User: What surface does this nanobody cover on its target, a DUF3717 domain-containing protein from Rhizobiaceae?

Target: MSFLSDMALEQTEIDIVYRALDLWCREIGAPIDSTDGRDVATVLLALYKTGHTNETALLAAMRRINPEGPIPASR

Starting binder: EVQLVESGGGLVQPGGSLRLSCAASGVTSSSYAMGWFRQAPGKGREFVATHIRTRKVDRTNYADSVKGRFTISRDNAGNSVYLQMNSLRAEDTAVYYCLFASVRVGPGLIVYEYWGQGTQVTVSS

Advisor: A mostly helical one, including a hydrophobic patch around Ile14, Tyr18 and Leu21, a charged stretch with Asp36, Arg38 and Asp39, and a helix face running from Thr42 to Thr50. All structures and outcomes here are computed, not measured. Numbering is sequential along each chain, with no antibody scheme.

User: Do binder substitutions alanine 101 to isoleucine and leucine 109 to phenylalanine weaken or strengthen binding?

Advisor: They strengthen predicted binding, and both enter the running best. In CDR3, Ala101 only grazes target Leu45, whereas isoleucine packs against Leu45 and Lys49. Phe109 keeps target Ile14 and Tyr18, trading Val17 for Leu21 and Ala41. Larger hydrophobic side chains probably fill the space better, though neither can be credited alone.

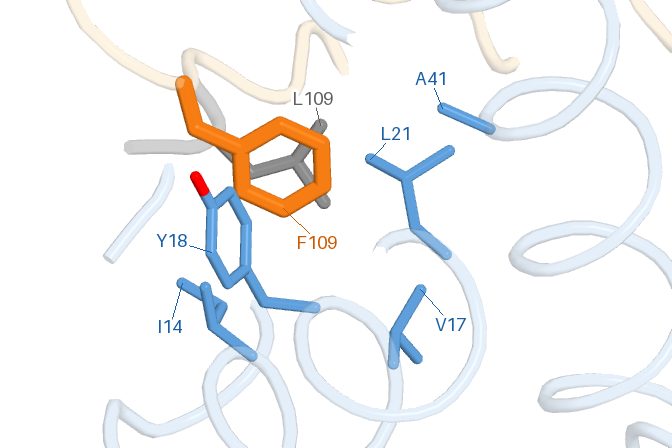
Leucine 109 to phenylalanine near target Ile14, Tyr18 and Leu21, with the old side chain gray, the new orange and target residues blue. In every panel, a dashed line is a polar contact in that particular model; the text follows the consensus of the predictions, so the two can differ.

User: Might threonine 54 to arginine with glutamate 113 to leucine make a weaker binder?

Advisor: Yes, far weaker in the prediction, with no reliable placement on the target. In the running best, binder Thr54 lies against target Asp39 and Thr42, while Glu113 forms a salt bridge with target Lys49 and a hydrogen bond to the Leu9 backbone. A leucine side chain can make neither bond, which may contribute.

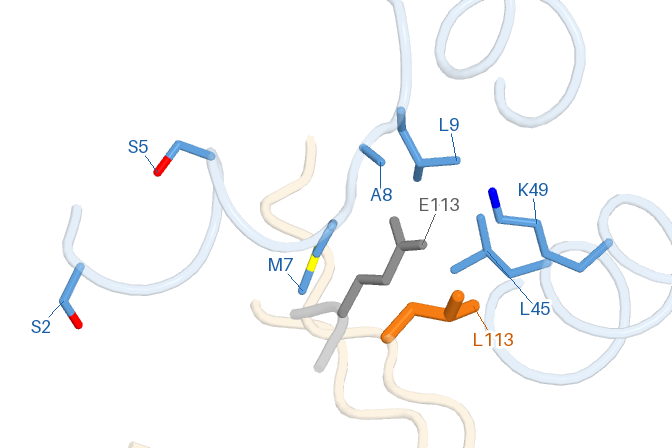
Glutamate 113 to leucine, with target Ala8, Leu9 and Lys49.

User: If threonine 50 to isoleucine were the only difference from the running best, would binding remain the same?

Advisor: No, it is predicted to increase, so isoleucine is kept. The binder's CDR2 threonine hardly reaches the target's own Thr50. Isoleucine settles against both that residue and Ala46, suggesting that its extra nonpolar bulk suits their methyl groups.

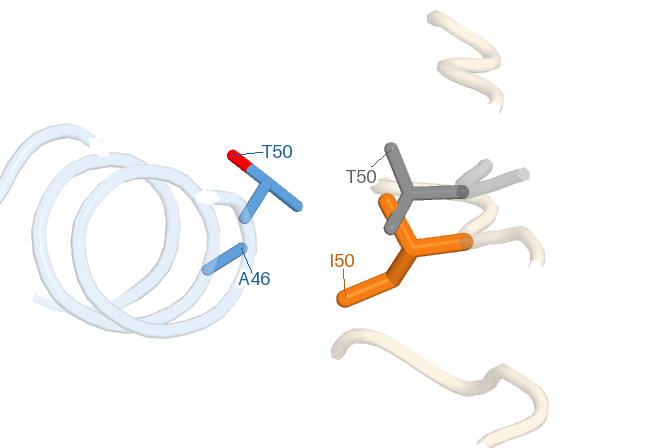
Binder threonine 50 to isoleucine, with target Ala46 and Thr50.

User: Assume serine 31 to phenylalanine, leucine 99 to isoleucine and phenylalanine 109 to tryptophan are introduced. Is binding predicted to drop?

Advisor: Yes, sharply. In CDR1, Phe31 forfeits serine's hydrogen bonds to target Arg38 and Asp39. Ile99 still meets target Lys49, while Trp109 gains target Val17 and Leu45 but loses Ile14. Binder Tyr97, Val103 and Val111 also lose contacts, so lost bonds and disturbed packing may both matter.

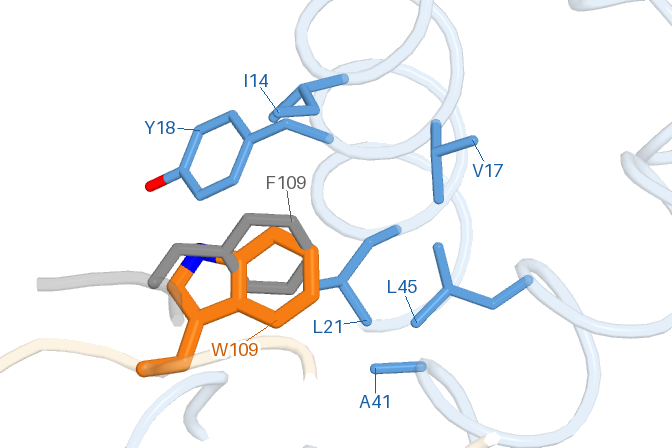
Phenylalanine 109 to tryptophan, with target Ile14, Val17, Tyr18 and Leu45.

User: How do lysine 56 to tryptophan and isoleucine 101 to tyrosine affect recognition of the target?

Advisor: Predicted recognition suffers badly. Trp56 exchanges salt bridges with target Asp36 and Glu68 for packing against Asp39 and Pro70. Tyr101 adds hydrogen bonds to the target backbone at Thr42 and Ala46, but binder Ile50 and Val57 lose contacts. The gains apparently fail to repay what CDR2 gives up.

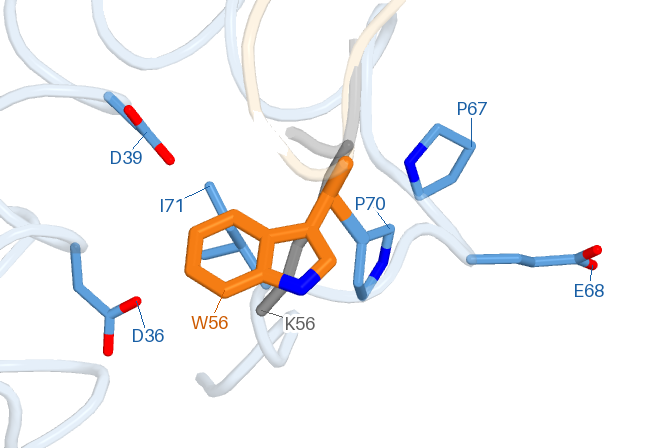
Lysine 56 to tryptophan, with target Asp36, Asp39, Glu68 and Pro70.

User: Is binding lower or higher after serine 29 to phenylalanine and isoleucine 50 to serine?

Advisor: Much lower, as modelled. Ser29 skims target Arg38, and phenylalanine finds no lasting partner. The small, polar Ser50 gives up the packing against target Ala46 and Thr50, a plausible cost that this step does not isolate.

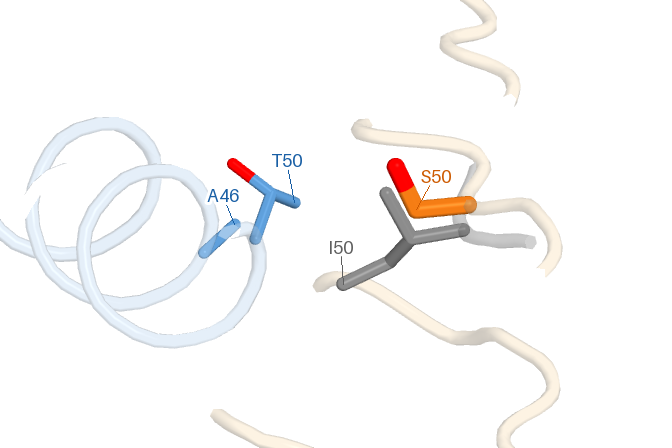
Isoleucine 50 to serine, with target Ala46 and Thr50.

User: Does valine 57 to leucine weaken or strengthen binding?

Advisor: Neither; predicted binding is about steady, and valine stays. Both side chains reach target Val43 and Ile65 from CDR2. Leucine loses target Pro67, and binder Lys56 loses its bridge to Glu68, suggesting those contacts matter little.

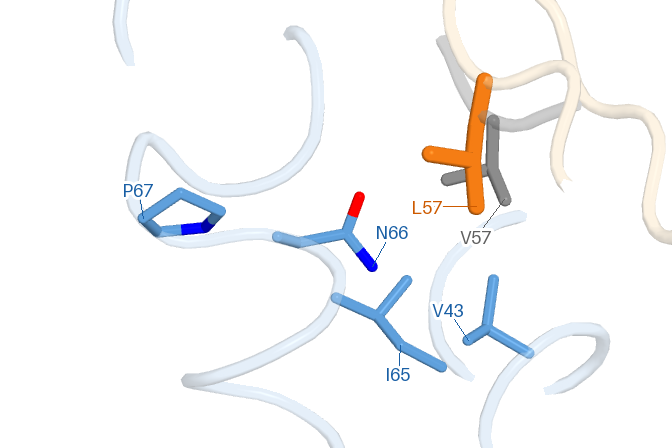
Valine 57 to leucine, with target Val43, Ile65 and Pro67.

User: Would threonine 54 to glutamate, valine 103 to leucine and valine 111 to leucine make a weaker binder?

Advisor: Yes, a far weaker one is predicted, with no dependable pose to read contacts from. Glutamate could bring negative charge near target Asp39, and the leucines might crowd target Leu45, which both valines touch. Both explanations are conjecture.

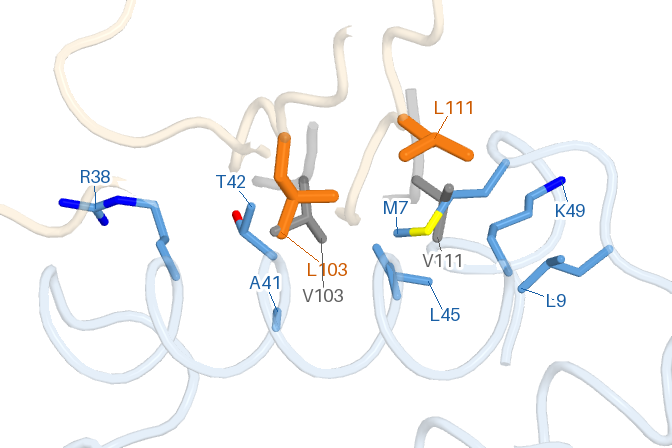
Valine 103 to leucine and valine 111 to leucine, with target Arg38, Thr42 and Leu45.

User: With only arginine 55 to histidine and glycine 106 to asparagine, would binding remain the same?

Advisor: Yes, about the same by prediction, and neither is kept. His55 replaces salt bridges to target Asp36 and Asp39 with hydrogen bonds to Asp39. It also removes a positive charge near target Arg38, perhaps offsetting the loss. Binder position 106 only brushes target Asp33 either way.

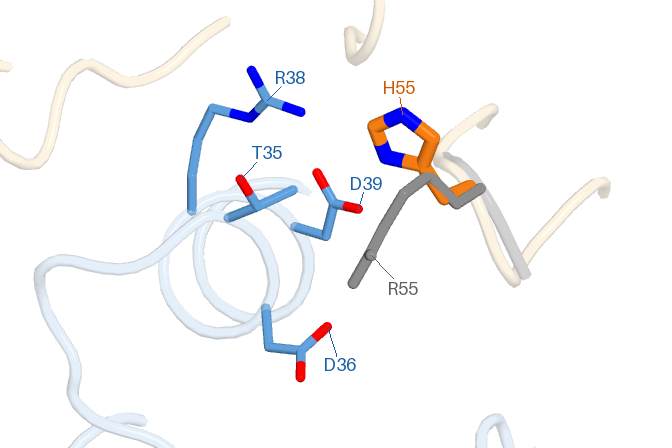
Arginine 55 to histidine, with target Asp36, Arg38 and Asp39.

User: Suppose the step is valine 103 to glycine, arginine 104 to lysine and glycine 106 to serine. Is binding predicted to drop?

Advisor: No, it is predicted to rise, and all three join the running best. Gly103 surrenders valine's packing but makes a backbone hydrogen bond to target Thr42. Lys104 rests against target Arg38, where arginine has no stable contact, and Ser106 has no steady partner. Binder Ser102 now reaches target Thr42, and Phe109 adds Val17 and Leu45, so CDR3 may sit more snugly overall.

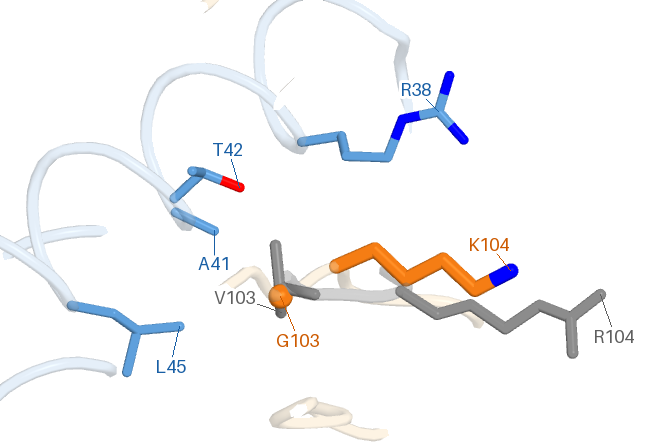
Valine 103 to glycine and arginine 104 to lysine, with target Arg38 and Thr42.

User: What does serine 31 to aspartate do to recognition?

Advisor: Modelled recognition suffers. Serine's hydrogen bond to target Asp39 gives way to two neighbouring negative charges, which probably repel. Binder Ser102 and Lys104 also lose their new contacts.

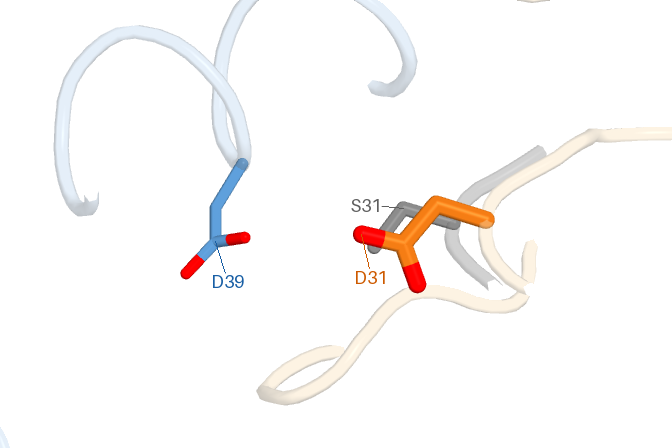
Serine 31 to aspartate, with target Asp39.

User: Is binding lower or higher after glycine 103 to valine and phenylalanine 109 to leucine?

Advisor: Lower, by prediction. Both restore starting residues. Val103 regains its packing but loses the backbone bond to target Thr42, and Leu109 lets go of target Leu21, Ala41 and Leu45. Either loss could be responsible.

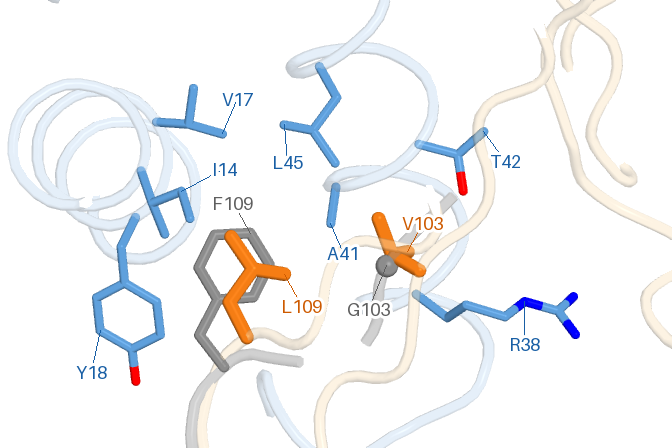
Phenylalanine 109 to leucine and glycine 103 to valine, with target Tyr18, Thr42 and Leu45.

User: Does valine 105 to asparagine weaken or strengthen binding?

Advisor: It weakens predicted binding. This CDR3 residue leaves target Ile32 to hydrogen-bond with Asp33 and lean on Arg38. The binder shifts, and its framework loses contact at Gln39 and Arg45 with target Phe3 and Met7. Valine's hydrophobic contact may help hold the orientation.

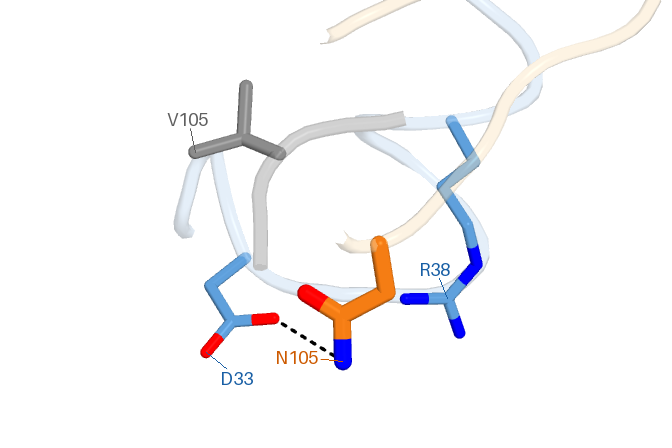
Valine 105 to asparagine, with target Asp33 and Arg38 and the old binder overlaid on the new pose.

User: Could you tell me whether serine 31 to glycine makes a weaker binder?

Advisor: Yes, far weaker as computed. Without the hydroxyl, the hydrogen bond to target Asp39 disappears. The binder shifts, and the same framework contacts go. Since glycine adds neither bulk nor charge, serine's bond itself seems valuable, though extra loop flexibility could also hurt.

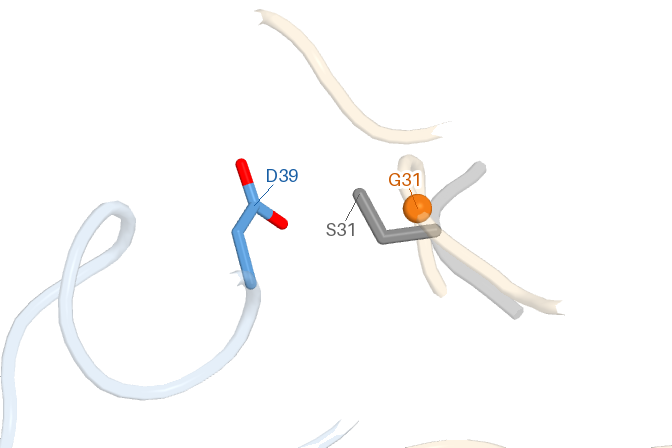
Serine 31 to glycine, with target Asp39.

User: If isoleucine 50 to methionine, threonine 54 to serine and phenylalanine 109 to glutamine were the only differences, would binding hold level?

Advisor: No, a large decrease is predicted. Met50 loses target Ala46, Ser54 loses target Thr42, and the pose moves. Polar Gln109 all but abandons the hydrophobic patch, a likely contributor among the three.

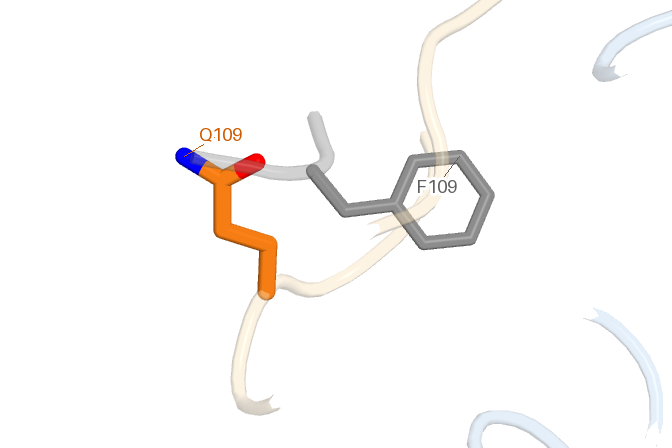
Phenylalanine 109 to glutamine, with the old binder overlaid on the new pose and no target residue close enough to draw.

User: Assume tyrosine 32 to phenylalanine, isoleucine 50 to aspartate and arginine 59 to tryptophan. Is binding predicted to drop?

Advisor: No, it is predicted to stay about level, and the running best stands. Either ring at binder position 32 merely grazes target Thr42. Asp50 swaps packing for a hydrogen bond to target Thr50, which binder Asn61 now touches too. Trp59 keeps target Ile65 and adds Arg64. These gains may balance the loss of isoleucine.

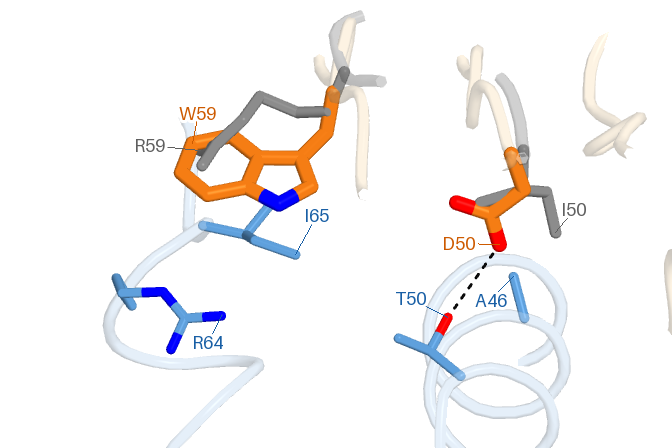
Arginine 59 to tryptophan and isoleucine 50 to aspartate, with target Ala46, Thr50, Arg64 and Ile65.

User: How does isoleucine 101 to leucine affect recognition?

Advisor: Predicted recognition looks essentially the same, so isoleucine stays. Leucine keeps target Leu45 and Lys49 and adds Ala46, while binder Leu99 and Ser102 lose contacts. Either aliphatic shape seems to fit.

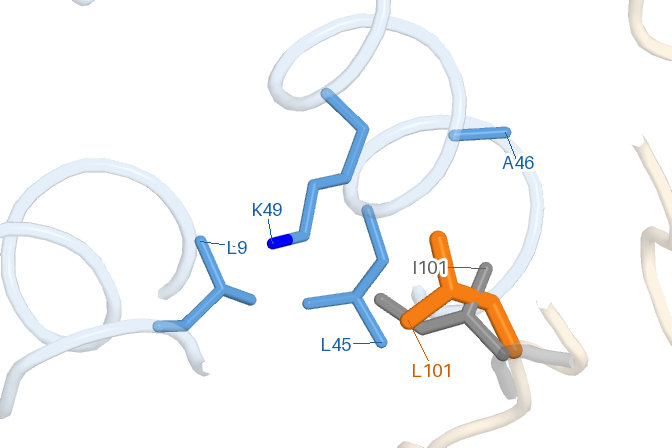
Isoleucine 101 to leucine, with target Leu45, Ala46 and Lys49.

User: Which design is best overall?

Advisor: The one carrying Ile50, Ile101, Gly103, Lys104, Ser106 and Phe109. It is predicted to bind far better than the start, with a confidently modelled interface.

Its sequence: EVQLVESGGGLVQPGGSLRLSCAASGVTSSSYAMGWFRQAPGKGREFVAIHIRTRKVDRTNYADSVKGRFTISRDNAGNSVYLQMNSLRAEDTAVYYCLFISGKVSPGFIVYEYWGQGTQVTVSS

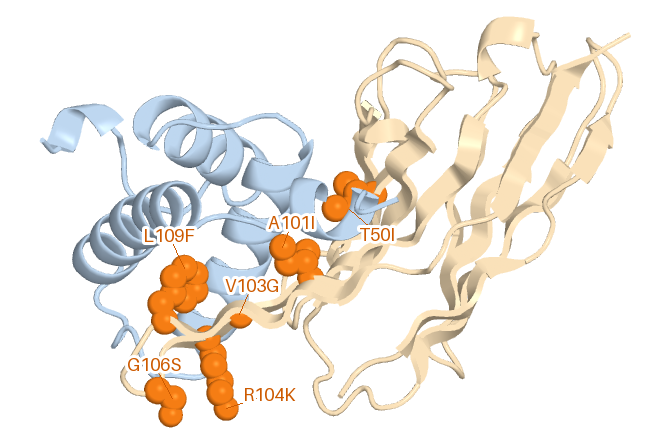
The final complex, with the target pale blue, the binder pale orange and side chains that differ from the start as orange spheres.

User: What does this target want from a binder?

Advisor: The predictions favor fitted hydrophobic side chains: binder Phe109 on the patch around target Tyr18, isoleucine or leucine at 101 against target Leu45, and Val105 against target Ile32. Isoleucine is favored over threonine at binder position 50, although aspartate is tolerated alongside other substitutions.

Among polar contacts, they most clearly favor binder Ser31 bonding to target Asp39. Combined steps also support Gly103 and Thr54 beside target Thr42, and Glu113 paired with target Lys49.

They disfavor aspartate or glycine at binder position 31 and asparagine at 105. Charged residues at 54, and tryptophan, leucine or glutamine at 109, also look worth avoiding, though those substitutions never appear alone.